Engineer: The site on SufE, an Fe-S metabolism protein from Actinobacillus delphinicola, mixes aromatic and aliphatic side chains with arginines and glutamates. How does a minibinder cover the greasy parts while accommodating the charges?

The target is: MLKEKLQNATNWQERFRLLIQASKNLPIPSEQEREEMEEIHGCEARLWWQMEKNATGLQFKAYSEARIMNGILFLLLEELNGMPLSAIKTFSLDSFFEKNGILQNLSQTRRLGLKEIEKRLQQAEYC

The starting binder is: VREEIKKLEREFILDLGFHLDAIDDNAKKNGVSRERLKKMMAEIIEFHAQIFKEDMEEFREEMRERRRERRRGRRGEQ

A model of the two together, with the target as the first chain:
Amino acid sequence: MLKEKLQNATNWQERFRLLIQASKNLPIPSEQEREEMEEIHGCEARLWWQMEKNATGLQFKAYSEARIMNGILFLLLEELNGMPLSAIKTFSLDSFFEKNGILQNLSQTRRLGLKEIEKRLQQAEYC
Amino acid sequence: VREEIKKLEREFILDLGFHLDAIDDNAKKNGVSRERLKKMMAEIIEFHAQIFKEDMEEFREEMRERRRERRRGRRGEQ
């Protein structure tokens, strides 16, 4: 539903409000949980990432100090949930940004930080 | 209460910076004039000020509801 609204948004004000709304759905990790997560460097706001294997597949956690980033992260994780490993390893952030109308909301630096997540997805192994 | 207000203020600053950085990058790539960029930035600042105002009102309403819940809880103890 939020993704459909983003795809159909006609102005940047609507898109920003939708990203703020999406950010409210991303779980906030405790300080202890963040210490167990990898901090991804190169972003202006701090960004944490975790990928875990379980019996049913891969599970992902992510968090940022910037709530707009958290909106993007929520939509990203919602997209990744349920994907088979083969789809995860070929996942394209540029396609994700275009599909959801997010590309113009991101500076170059923030896109590079998110590309670090893409690299980790490409290296994912199911074992 | 004071820490929660500081969080809203920080979110405003981070949201605004996030947005202004993206516009500056895209303006360089798309050849947007300096005058048009200033106009866009003014609109962005106004938008985020309005968001902050809405966030503060939501917080104030939450505080009013917390006070109402405390009053109901005290009566329920009797």

Analyst: Its first helix lays F18 against target I68, M69, L106 and R110, while its second lays F47 across target W12, Q13, F16 and R17. All structures and binding effects here are computed, not measured.

Engineer: Is the design with binder mutations E11N, D15E and G17A a downgrade from the start?

Analyst: No, a predicted upgrade, and it becomes the parent. N11 gives up a salt bridge but still rests against target R67. The longer E15 keeps its bridge to R67 and reaches target F16 and I68, which may help. A17 makes no lasting contact. The binder also shifts, so credit is hard to assign.

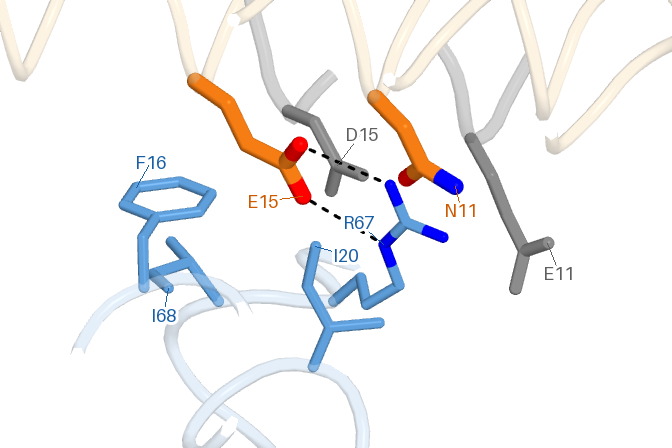
D15E and E11N near target F16, I20, R67 and I68, with old side chains gray, new ones orange and target residues blue. The close-ups each come from a single predicted structure, whose polar contacts are dashed; the discussion ignores those that don't recur across predictions.

Engineer: In which direction do F18Q, A22N and F47V push binding?

Analyst: Sharply downward, in the prediction. Q18 trades contacts with target I68, Q108, R111 and L112 for a hydrogen bond to target E44. V47 loses target W12 and R17, and position 22 stays marginal. Removing both rings probably costs too much nonpolar burial.

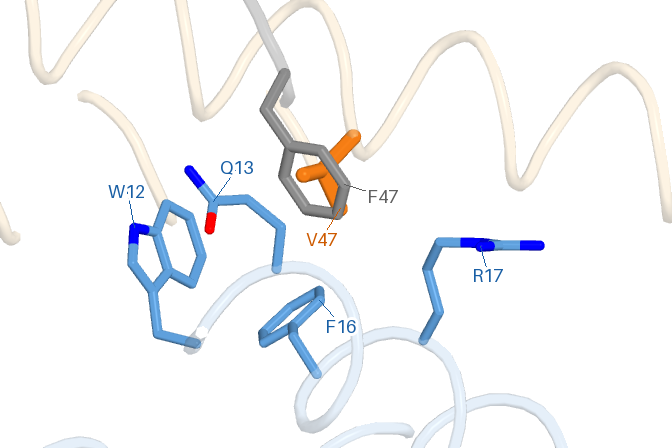
F47V beside target W12, Q13, F16 and R17.

Engineer: Are F18I, E43L and E54H positive, negative or null for affinity?

Analyst: Strongly negative, by prediction, with no reliable placement of the binder. The ring at 18 and E54's salt bridge to target R17 both go, and either could matter. Binder E43 only grazes target W12 in the parent.

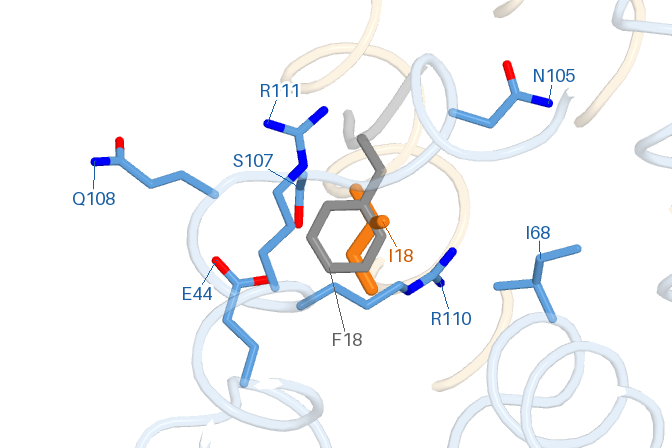
F18I near target I68, N105, R110 and R111.

Engineer: Are K7I, E15L, F18N and D55G harmful or helpful to the complex?

Analyst: Very harmful, as modelled, leaving the binding mode uncertain. They remove F18's ring, K7's hydrogen bond to the backbone of target E65, and the acids pairing with target R67.

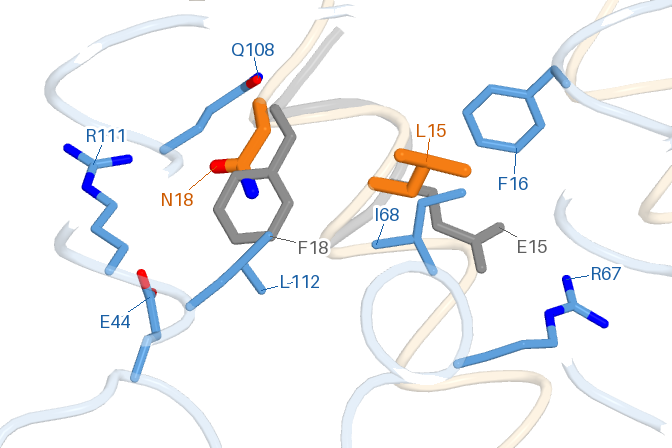
F18N and E15L, overlaid on the parent's pose, near target F16, R67 and I68.

Engineer: Are A22G, E43D and I51F favourable or unfavourable for binding?

Analyst: Predicted unfavourable. F51 keeps isoleucine's contacts with target R17 and I20 and adds target F16, while 22 and 43 remain peripheral. The contacts don't explain the drop, though glycine may loosen the helix.

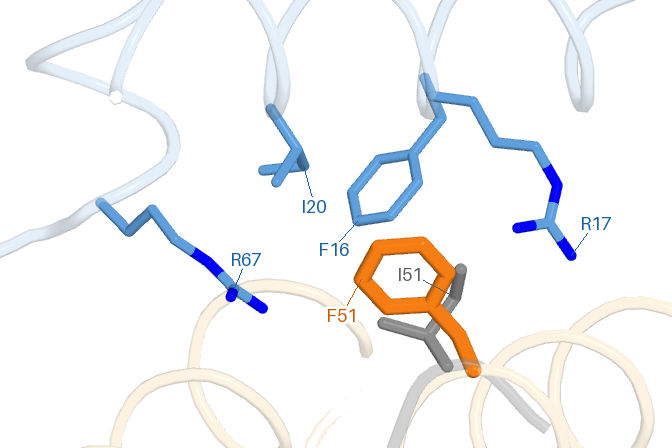
I51F beside target F16, R17 and I20.

Engineer: Do N11L, I44L, H48M and E54Q amount to a downgrade?

Analyst: Yes, a large predicted one, without a dependable docking. In the parent, N11, I44 and H48 meet target R67, W12 and F16 respectively. Neutral Q54 cannot form a salt bridge with target R17, one possible cause.

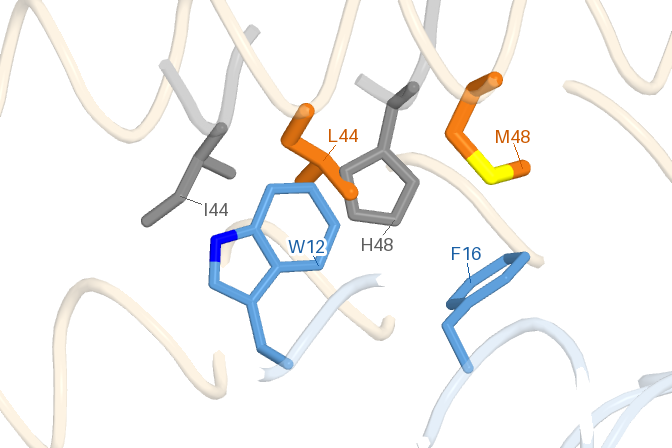
I44L and H48M near target W12 and F16.

Engineer: Which way do D21Y, E43Q and F47Y move binding?

Analyst: Far downward, in the model. Y21 swaps a salt bridge with target R111 for contact with target N105, and Q43 has no lasting partner. Y47 loses target R17, and binder I51 leaves target R17 and I20 as the pose shifts. Even an added hydroxyl may fit poorly here.

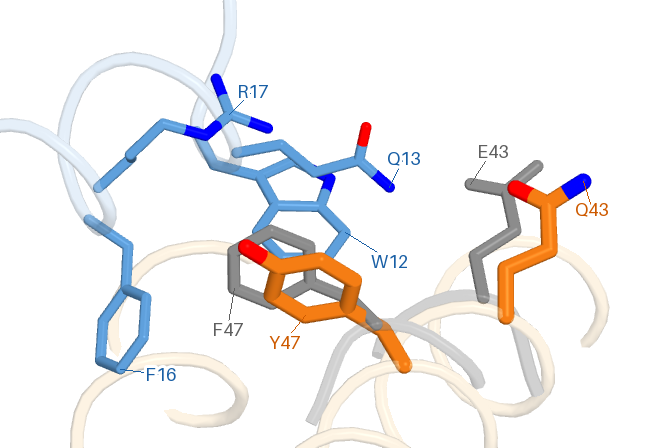
F47Y and E43Q near target W12, Q13, F16 and R17.

Engineer: How would you rate F47T, Q50D and D55E for affinity?

Analyst: Most likely strongly negative, by prediction. Small T47 keeps target W12 and Q13 but loses F16 and R17. Position 50 still just brushes R17, and E55 preserves the bridge to target R67. The binder shifts, plausibly for want of the ring.

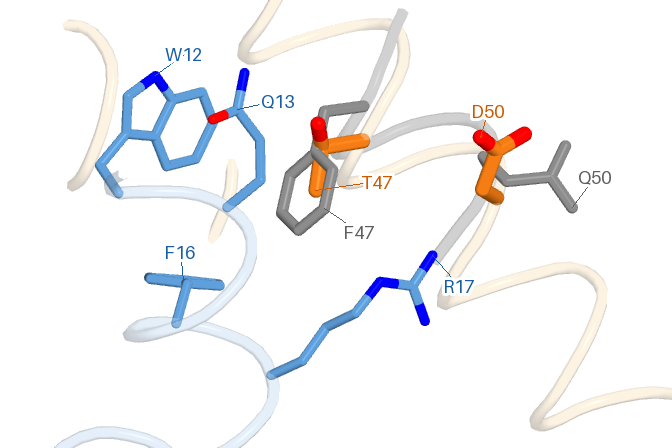
F47T and Q50D near target W12, Q13, F16 and R17.

Engineer: Do L14A, H19R, D21E and E43K hurt or help?

Analyst: They are predicted to hurt. R19 adds a hydrogen bond to target N105, but A14 loses target E44 and K43 finds no partner. E21 switches its bridge from target R111 to R110 and sits near target E44, where like charges may repel.

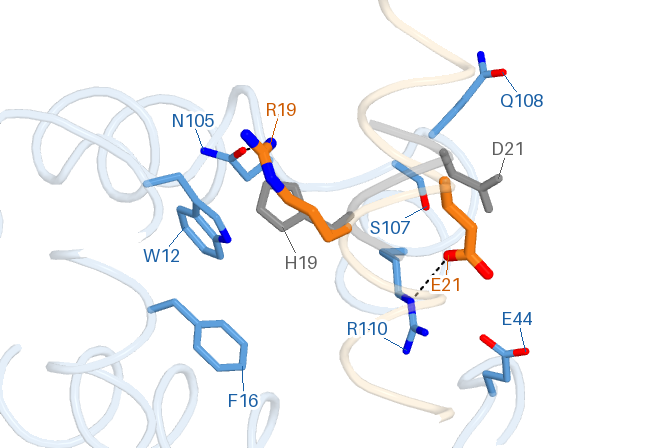
H19R and D21E near target W12, E44, N105 and R110.

Engineer: Is the design with R10N, L14I and A22N favourable?

Analyst: Unfavourable, as computed. N22 gains contact with target L106, but N10 loses a faint touch on target E44 and A45, and I14 no longer reaches E44. Asparagine's poor helix propensity may contribute.

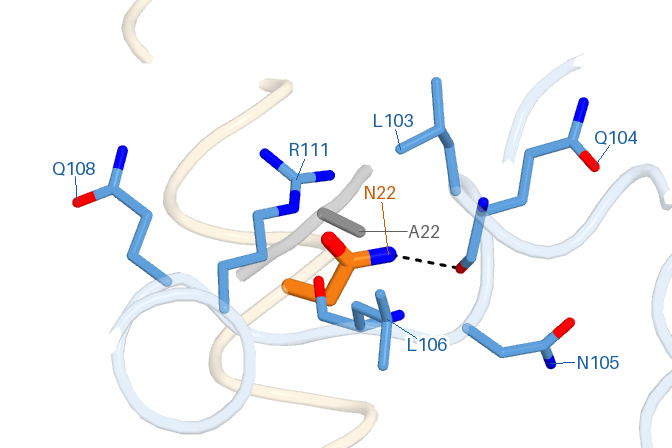
A22N near target N105, L106 and Q108.

Engineer: Should R10Y, E15L, H48N and E54D count as a downgrade?

Analyst: Yes, a steep predicted one, with no trustworthy pose. R10's contacts are faint, but L15 cannot pair with target R67, N48 removes the ring against target F16, and the shorter D54 may not reach target R17.

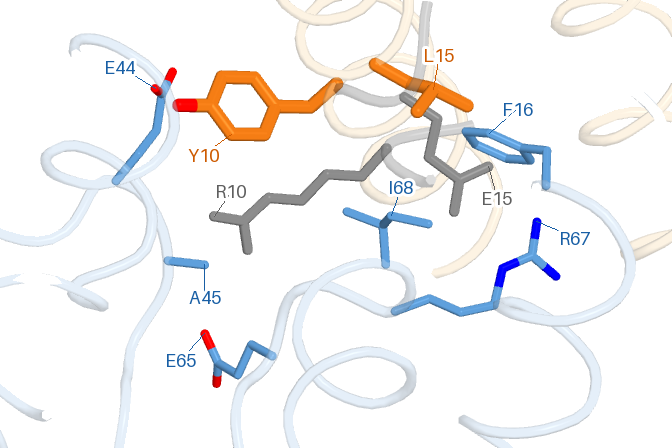
E15L and R10Y, overlaid on the parent's pose, near target F16, E44, R67 and I68.

Engineer: Where do N11Q, I44W, F47H and D55E send binding?

Analyst: Steeply downward in the prediction, which cannot settle the binder's position. The mutations facing target R67 are conservative. Likelier causes are bulky W44 crowding target W12, or polar H47 replacing phenylalanine beside it.

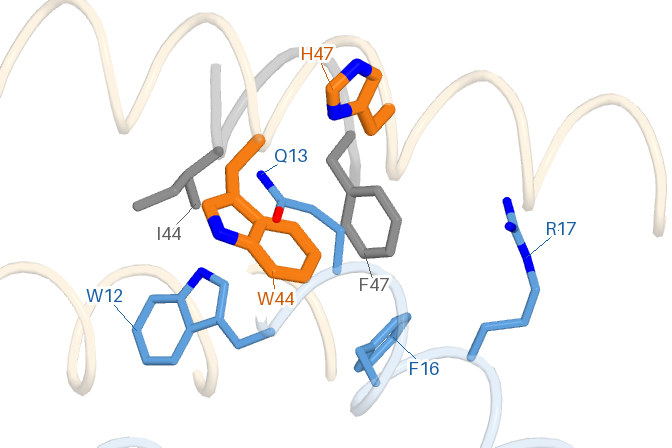
F47H and I44W near target W12, Q13, F16 and R17.

Engineer: Positive, negative or null for R10A, F47L and E54R?

Analyst: Strongly negative is the prediction, with the docking unresolved. Beyond trimming peripheral R10, they remove the flat ring at 47 and put a positive charge where an acid pairs with target R17.

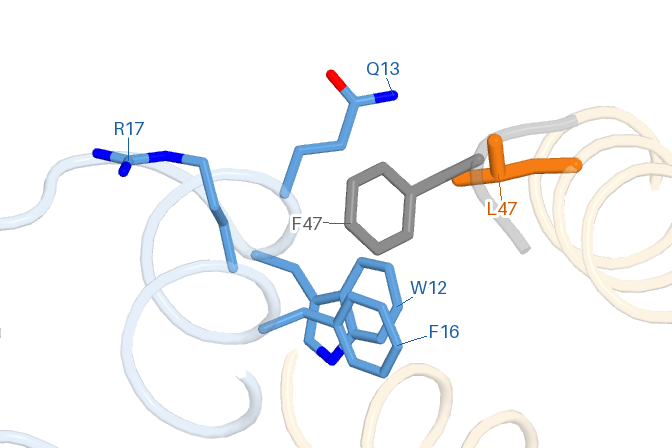
F47L beside target W12, Q13, F16 and R17.

Engineer: Are I44L, F47L and H48F harmful or helpful?

Analyst: Very harmful, as modelled, and no convincing pose emerges. All the new side chains are hydrophobic, so the patch around target W12 and F16 seems to need shape as well as grease.

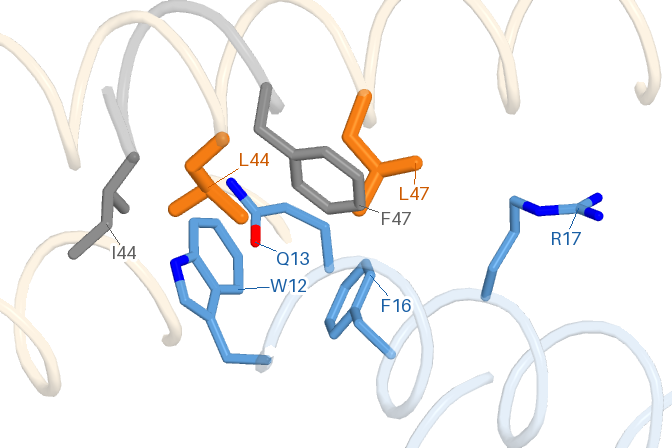
F47L and I44L near target W12, Q13, F16 and R17.

Engineer: Do K7R, E15G and D55W favour or disfavour binding?

Analyst: Neither; they look neutral in the prediction, and the parent stays. R7 loses the hydrogen bond to target E65, G15 only skims target I68, and both bridges to target R67 vanish. W55 lies against target I20 and R67, and binder N11 gains hydrogen bonds to the backbone of target E65 and R67, perhaps compensating.

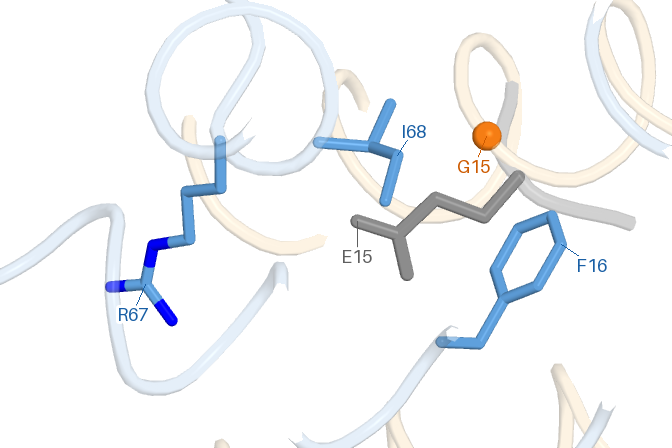
E15G near target F16, R67 and I68.

Engineer: Are H19F, F47M and D55I a step down?

Analyst: Yes, a large predicted one, leaving the placement uncertain. F19 adds bulk where histidine meets target W12, I55 cannot bridge to target R67, and flexible M47 may be a poor substitute for the ring.

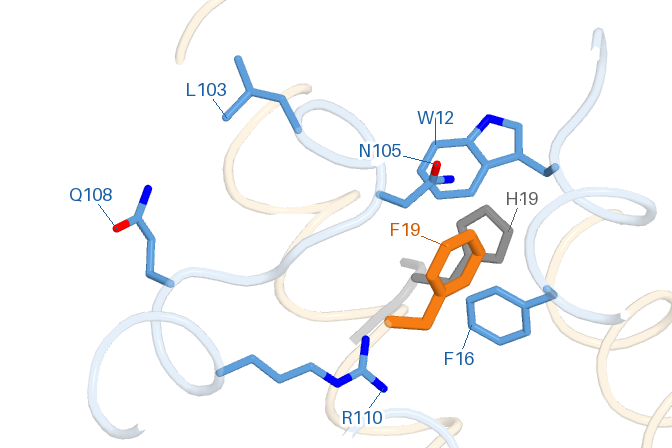
H19F near target W12, F16 and N105.

Engineer: In which direction do R2E, H19T, N26R and I44A push binding?

Analyst: Upward, by prediction, and they are kept. R26 hydrogen-bonds to the backbone of target Q104, which the parent's asparagine misses. T19 still meets target W12, A44 only grazes it, and position 2 stays out of contact. Binder F18 loses target L112 but gains F16 and N105. Smaller residues around W12 may let the helices settle, though no mutation is isolated.

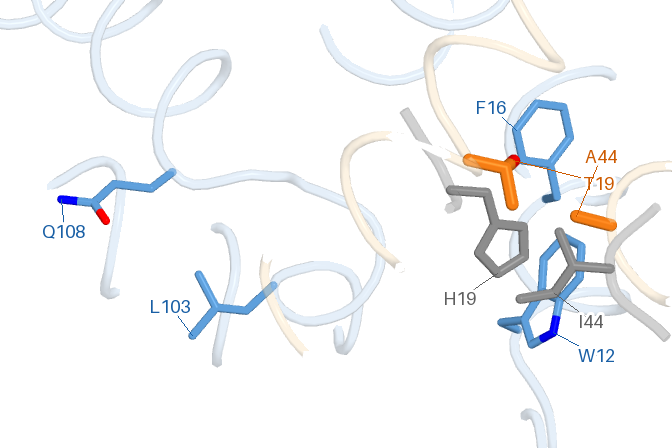
H19T and I44A near target W12 and F16.

Engineer: Which design is best overall, and what does this target want?

Analyst: That last one, which carries R2E, E11N, D15E, G17A, H19T, N26R and I44A: VEEEIKKLERNFILELAFTLDAIDDRAKKNGVSRERLKKMMAEAIEFHAQIFKEDMEEFREEMRERRRERRRGRRGEQ

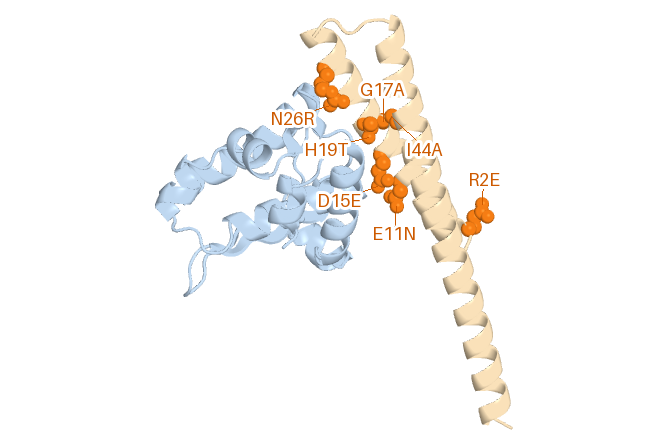
The final complex, with the target pale blue, the binder pale orange and side chains differing from the start as orange spheres.

Analyst: The predictions favour phenylalanine at binder 18, against target F16, I68, I72 and L106, and at 47, across target W12, Q13, F16 and R17. They also favour H48 against target F16, I51 against target I20, and glutamate at 54 for target R17. Every design replacing one of these fares worse, though always alongside other mutations.

Around that core, the best model has modest side chains at 19 and 44, an acid at 21 for target R110, and arginine at 26 reaching the target backbone. Acids at 15 and 55 suit target R67, but appear replaceable when other contacts compensate. The predictions argue against replacing either phenylalanine, even conservatively, adding bulk beside target W12, or disturbing the charge pair with target R17.